The target is bS6, a protein of the small ribosomal subunit, from Eubacteriales. Its binding site lies mostly on β-strands, where hydrophobic side chains sit among charged ones.

Target sequence, possibly a single domain: MRSYETLFVLKPDLDEETTVAAVDKIAELIQQVKGTVEQVSRWGKKRLAYEIQDFREGYYTLILFQGLPETVKELDRVMRLSDGVLRHTIVRRDAD

Starting nanobody (VHH): EVQLVESGGGLVQAGGSLRLSCVASGITVEVSPLAWYRQPPGNERDWVATILQDTTEYADSVKGRFTVSRDNAKNTLYLQMNSLEPEDTATYYCWDRENKIWGQGTLVTVSS

The two are predicted to dock like this:
Amino acid sequence: MRSYETLFVLKPDLDEETTVAAVDKIAELIQQVKGTVEQVSRWGKKRLAYEIQDFREGYYTLILFQGLPETVKELDRVMRLSDGVLRHTIVRRDAD
Amino acid sequence: EVQLVESGGGLVQAGGSLRLSCVASGITVEVSPLAWYRQPPGNERDWVATILQDTTEYADSVKGRFTVSRDNAKNTLYLQMNSLEPEDTATYYCWDRENKIWGQGTLVTVSS
């Protein structure tokens, strides 16, 4: 198990119910693939540093979690396929 | 190119205070999802604090003692550390979450 963080940005024009469901689904996925969610931080709508798909805002969420390489691989795969996710990063928090 | 340069580390007695700085170039600290991390000697990097626009968060171990802030005019991120404990001894890094860029770090040593 290694410590990771994922920061992902959802389209700002999703309604509240859809946004909540998308965040919950990502948190549940981490647990389904042998991960442990430590913290979910819903930062809400924020200005983007640069425009993405003609959006100038996005809904930012940070999840701190522990996982295996397979946890990270599956999380990355699902977020790349998710239409509502404008961008995401997954980074190991601990040292090599 | 994105660069982050930390400074302000040093030796301090337990109970003391330090303020760390992280000068950024190639990004705008006002809108960037930035964080402070620390790496105690011989250990893994631990999250300390996060700032994105009007949102701040802190690790439980530093909550109430550390404050993250920024100066947009100087494009600089700060970490004010009060009531320092020997367990706070670490190299402190600022972290740009979007571009995946670490600074070089600044060493803080807290003596008992």
């Amino acid at each position: 198990m290694r410590s990771y963080e994922t920061l992902f940005v959802l389209k700002p024009d999703l309604d509240e119910e859809t946004t909540v469901a998308a965040v919950d689904k990502i948190a549940e996925l981490i647990q389904q693939v042998k991960g442990t969610v430590e913290q979910v931080s819903r930062w809400g709508k924020k200005r983007l540093a640069y425009e993405i798909q003609d959006f100038r805002e996005g809904y930012y969420t940070l999840i701190l979690f522990q996982g295996l390489p397979e946890t990270v691989k599956e999380l990355d795969r699902v977020m790349r396929l998710s239409d509502g996710v404008l961008r995401h990063t997954i980074v190991r928090r601990d040292a090599d | 190119e994105v660069q982050l340069v930390e400074s302000g580390g040093g030796l301090v007695q337990a109970g003391g205070s330090l303020r760390l700085s992280c000068v950024a170039s190639g990004i705008t600290v006002e809108v960037s999802p930035l964080a402070w991390y620390r790496q105690p000697p011989g250990n893994e990097r631990d999250w300390v604090a996060t700032i994105l626009q009007d949102t701040t968060e802190y690790a439980d171990s530093v909550k109430g003692r550390f404050t993250v802030s920024r100066d947009n005019a100087k494009n600089t991120l700060y970490l004010q550390m009060n009531s320092l404990e020997p367990e706070d001894t670490a190299t402190y890094y600022c972290w740009d979450r979007e571009n995946k860029i670490w600074g070089q770090g600044t060493l803080v040593t807290v003596s008992s």

Numbering is sequential along each chain and follows no antibody scheme. All structures are computed, and every statement about binding is a prediction from scoring a modelled interface, not a measurement.

## Candidate 1

The starting nanobody receives Q53R in CDR2 and W95Y in CDR3. Q53 touches target K46 and R47, while W95 hydrogen-bonds to target E5 and rests against V91. Predicted affinity decreases sharply. No reliable pose emerges, so contacts cannot explain the loss.

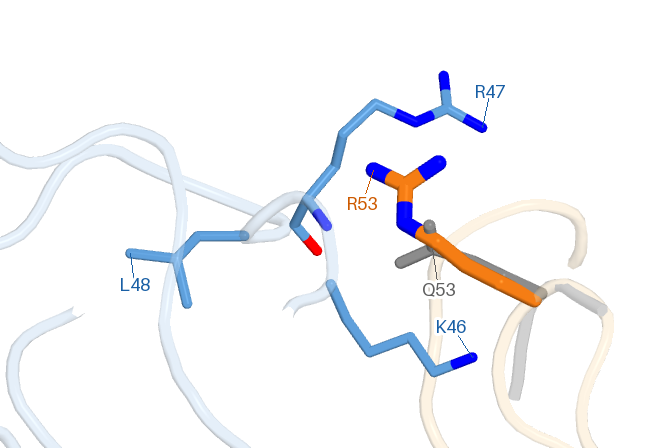
Q53R overlaid on the earlier pose near target K46 and R47, with the old side chain gray, the new orange and the target blue. The close-ups each come from a single predicted structure, whose polar contacts are dashed; the text counts only contacts that most of the models share.

## Candidate 2

E57S alters a CDR2 glutamate hydrogen-bonded to target S41 and W43, and R97Y a CDR3 arginine salt-bridged to target E5. Computed binding is essentially unchanged, and neither mutation is kept. S57 only grazes the surface, whereas Y97 hydrogen-bonds to target E5 and meets L7 and V91, so a loss may offset a gain.

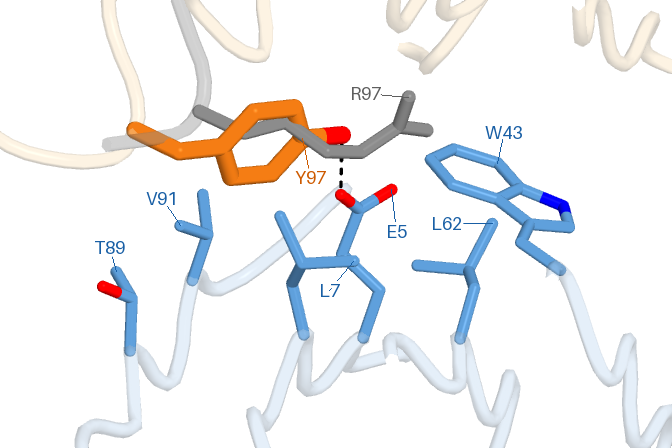
R97Y beside target E5, L7 and V91.

## Candidate 3

R97Y is now paired with E98W in CDR3, where E98 hydrogen-bonds to target Y60 and forms a salt bridge with R87. Predicted affinity increases, making this the running best. Y97 again bonds to target E5, and W98 spreads across target L7, V9, Y60, R87, H88 and T89. Covering this partly hydrophobic patch plausibly outweighs the lost salt bridges.

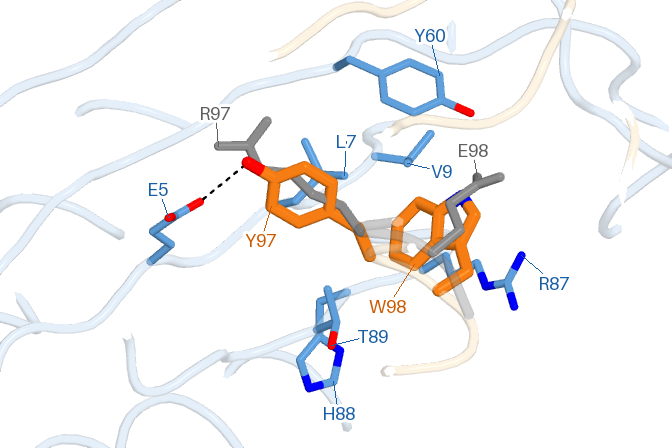
E98W and R97Y among target E5, L7, V9, Y60 and R87.

## Candidate 4

P33V changes a CDR1 proline touching target L7, and W98Y replaces the newly placed tryptophan. Computed binding goes down. V33 adds target Y60, while Y98 turns toward target A49 and Y50, leaving L7 and V9. The smaller, more polar ring probably covers the patch less well.

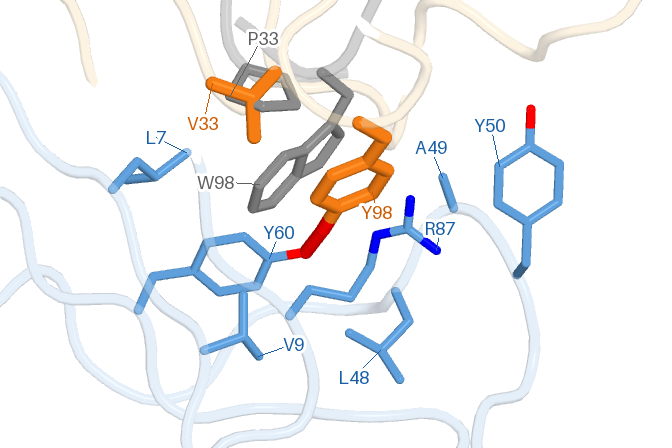
W98Y and P33V near target L7, V9, Y50 and Y60.

## Candidate 5

L52F enlarges a CDR2 leucine lying against target W43, K46 and Y60, while E57S shortens the glutamate beside target S41 and W43. The pair is predicted to impair binding. F52 keeps the same neighbours, but S57 has no stable partner. Either crowding or the missing glutamate could be responsible.

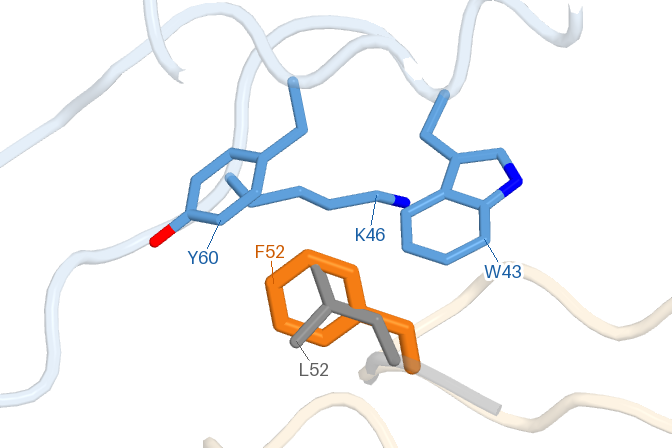
L52F against target W43, K46 and Y60.

## Candidate 6

Q53W replaces the glutamine bonded to the backbone of target R47, and W98E returns glutamate to the patch around target V9. This candidate is inferior by the score. W53 preserves the backbone bond, but E98 covers less, and binder E30 and D54 lose their salt bridges. Both effects may contribute.

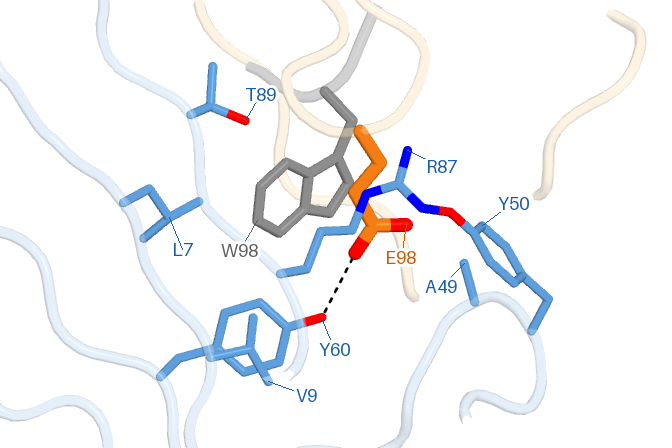
W98E near target L7, V9, Y60 and R87.

## Candidate 7

D54S changes the CDR2 aspartate paired with target K46, and Y97I the tyrosine contacting target E5 and L7. By the model, the nanobody is far less likely to bind. Its placement is uncertain, although serine lacks the original charge and isoleucine the hydrogen-bonding hydroxyl.

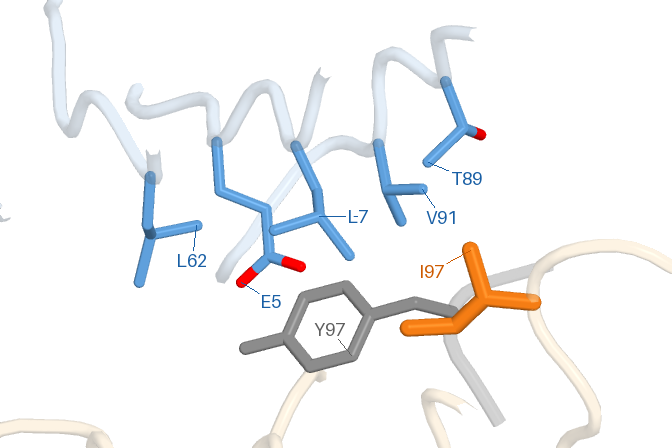
Y97I near target E5, L7 and L62.

## Candidate 8

L52M replaces the leucine beside target W43, and Y97E the tyrosine bonded to target E5. Computed binding falls steeply. No dependable pose is available, so repulsion between binder E97 and target E5 remains a conjecture.

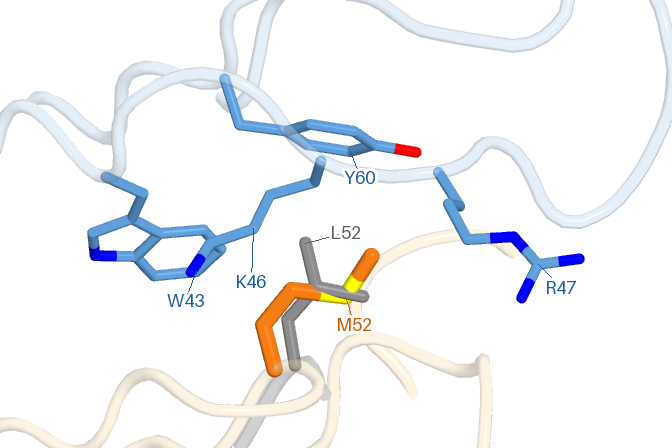
L52M near target W43, K46 and Y60.

## Candidate 9

E30D shortens the CDR1 acid paired with target R47, and L52I reshapes the side chain against target W43, K46 and Y60. The combination is predicted to improve binding and becomes the running best. Both residues keep their partners, Y97 gains target L62, and framework E44 no longer lies near the like-charged target D94. Better fit or reduced repulsion may explain the gain, which cannot be assigned to either mutation.

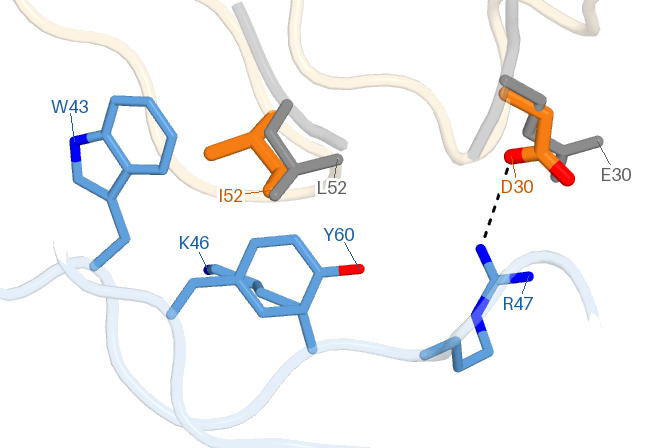
L52I and E30D with target W43, K46, R47 and Y60.

## Candidate 10

T55W replaces a CDR2 threonine hydrogen-bonded to target K46, and K100R a CDR3 lysine touching target V91. Predicted affinity decreases. W55 lies against target S41 and W43, while R100 bonds to the backbone of target H88 but approaches R80. The lost threonine bond and charge repulsion are possible costs.

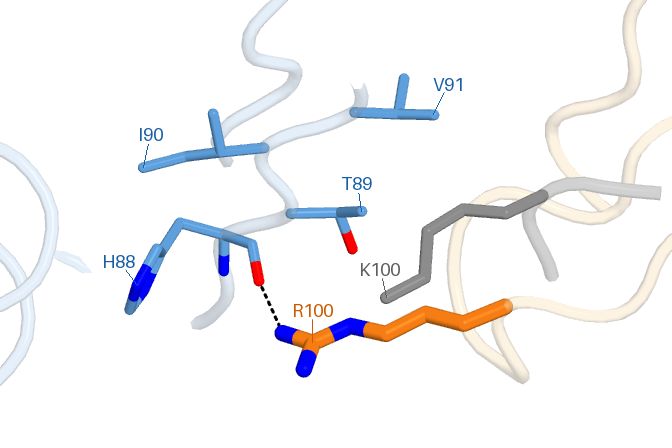
K100R beside target H88, T89 and V91.

## Candidate 11

D30A changes the partner of target R47, and I52D the isoleucine against target W43, K46 and Y60. The result is far inferior by the score. A30 makes no lasting contact, and D52 loses target Y60. A salt bridge disappears, and a carboxylate probably suits these aromatic surroundings poorly.

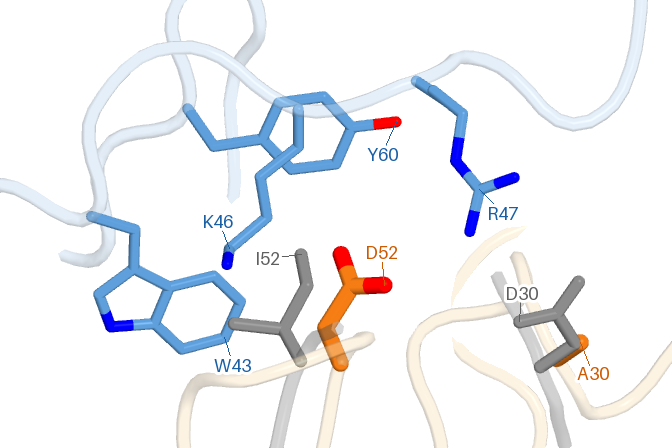
I52D and D30A with target W43, K46, R47 and Y60.

## Candidate 12

Q53Y alters the contact with target K46 and R47, and W98D the ring covering target L7 and V9. Computed binding drops greatly. In a shifted pose, Y53 bonds to target R47 and D98 to target Y50 and R87, while D30 loses its salt bridge. The new polar contacts apparently cannot make up for the lost packing.

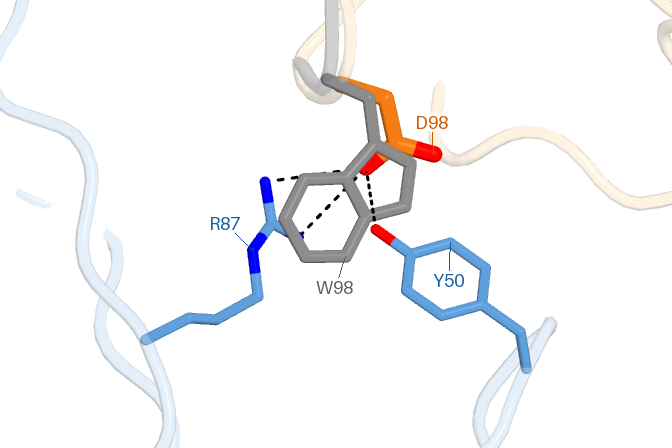
W98D near target Y50 and R87, with the old binder overlaid on the new pose.

## Candidate 13

I52F and E57S replace residues that both touch target W43, the latter through a hydrogen bond. The model makes binding much less likely. F52 retains its neighbours, S57 only brushes the target, and D30 loses target R47. As in candidate 5, the bulkier ring may disturb the fit, but its effect is not isolated.

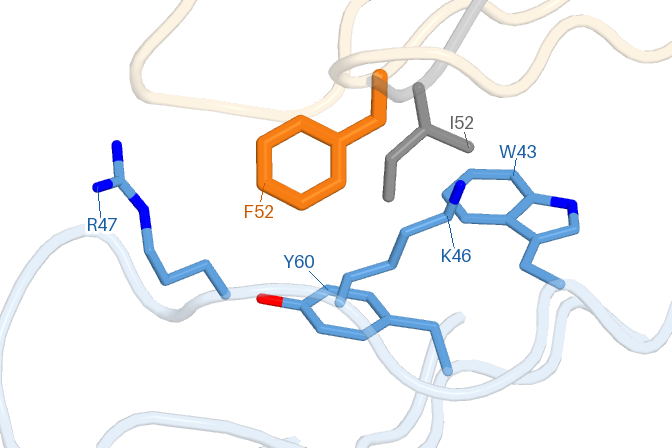
I52F among target W43, K46, R47 and Y60.

## Candidate 14

T50I changes a CDR2 threonine against target W43, and K100M the lysine against target V91. Together they are predicted to impair binding. I50 still meets W43, but M100 scarcely reaches target T89, and Y97 loses target W43 and L62. The added hydrophobicity seems to bring no better packing.

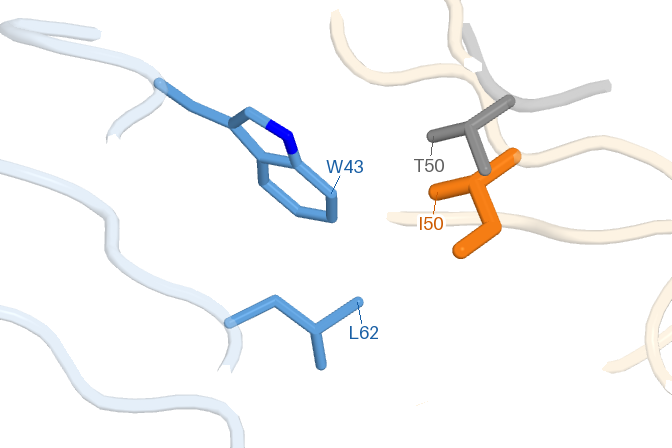
T50I beside target W43 and L62.

## Candidate 15

T50F enlarges the same neighbour of target W43, while W98S shrinks the residue spanning the patch around target V9. Predicted affinity decreases steeply. F50 adds target L7, but S98 makes only a backbone hydrogen bond to target R87. Uncovering the patch is the likely cost.

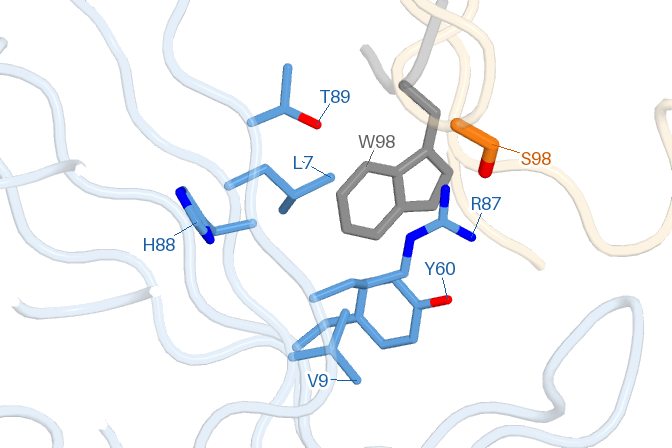
W98S near target L7, V9, Y60 and R87.

## Candidate 16

Y97R and W98E restore the original CDR3, replacing rings that cover target L7, V9, W43 and L62, among others. Computed binding goes down sharply. Salt bridges to target E5 and R87 return, but neither residue reaches L7 or V9. This suggests that aromatic coverage matters more here than charge pairing.

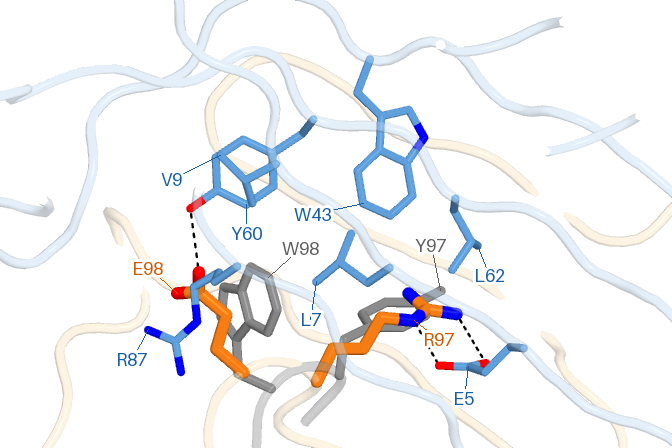
W98E and Y97R among target E5, L7, V9 and R87.

## Candidate 17

D54Y and T55E alter, respectively, a salt bridge and a hydrogen bond to target K46. By the score, this candidate is greatly inferior. Y54 finds no consistent partner, E55 takes over the salt bridge, and E57 loses its bond to target W43. The exact position of the acid may therefore matter.

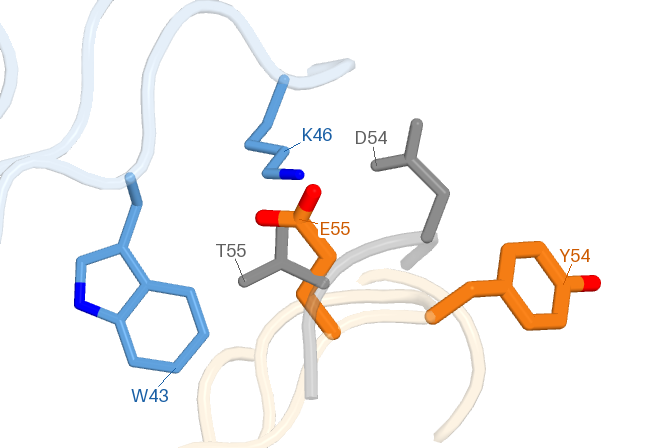
T55E and D54Y beside target W43 and K46.

## Candidate 18

P33I replaces the proline now touching target W43, and I52L restores leucine against target W43, K46 and Y60. Predicted affinity decreases. I33 adds target L7 and L52 keeps its neighbours, but binder T50 and Y97 lose W43, suggesting disturbed packing around that ring.

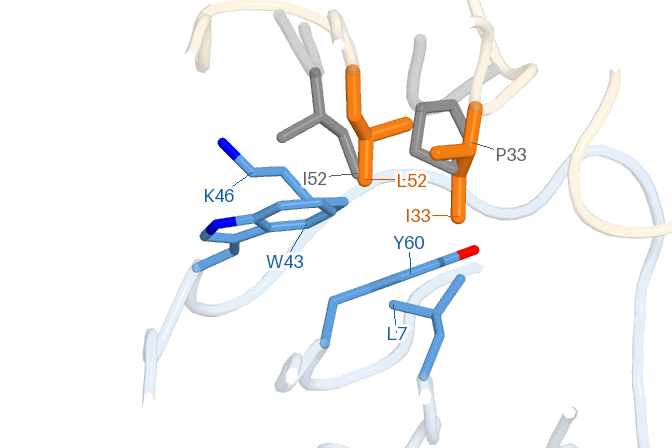
I52L and P33I with target L7, W43, K46 and Y60.

## What the predictions favor

The best design overall is candidate 9, carrying E30D, L52I, R97Y and E98W. Its predicted binding is far better than that of the start, although the modelled interface is only moderately confident.

Final sequence: EVQLVESGGGLVQAGGSLRLSCVASGITVDVSPLAWYRQPPGNERDWVATIIQDTTEYADSVKGRFTVSRDNAKNTLYLQMNSLEPEDTATYYCWDYWNKIWGQGTLVTVSS

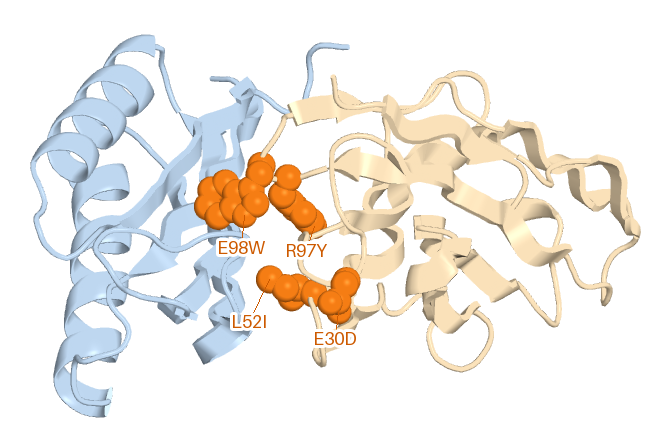
The final complex, with the target pale blue, the binder pale orange and the side chains that differ from the start as orange spheres.

Because mutations come in pairs, preferences at single positions are inferences. The predictions favor an aromatic CDR3, with W98 over target L7, V9, Y60 and R87 to T89, and Y97 against target E5, L7, W43 and L62. Binder W95 and K100 flank them at target V91.

Around target W43, they favor compact side chains at binder P33, T50 and I52, with a hydrogen bond from E57. The target's basic edge suits acids, binder D30 for R47 and binder D54 for K46, supported by hydrogen bonds from binder Q53 and T55.

They disfavor small or charged residues at binder position 98, phenylalanine or aspartate at 52, added bulk at 33 and 50, and moving the acid from 54 to 55. In the model, this target prefers broad rings on its hydrophobic strands and well-placed acids at their edge.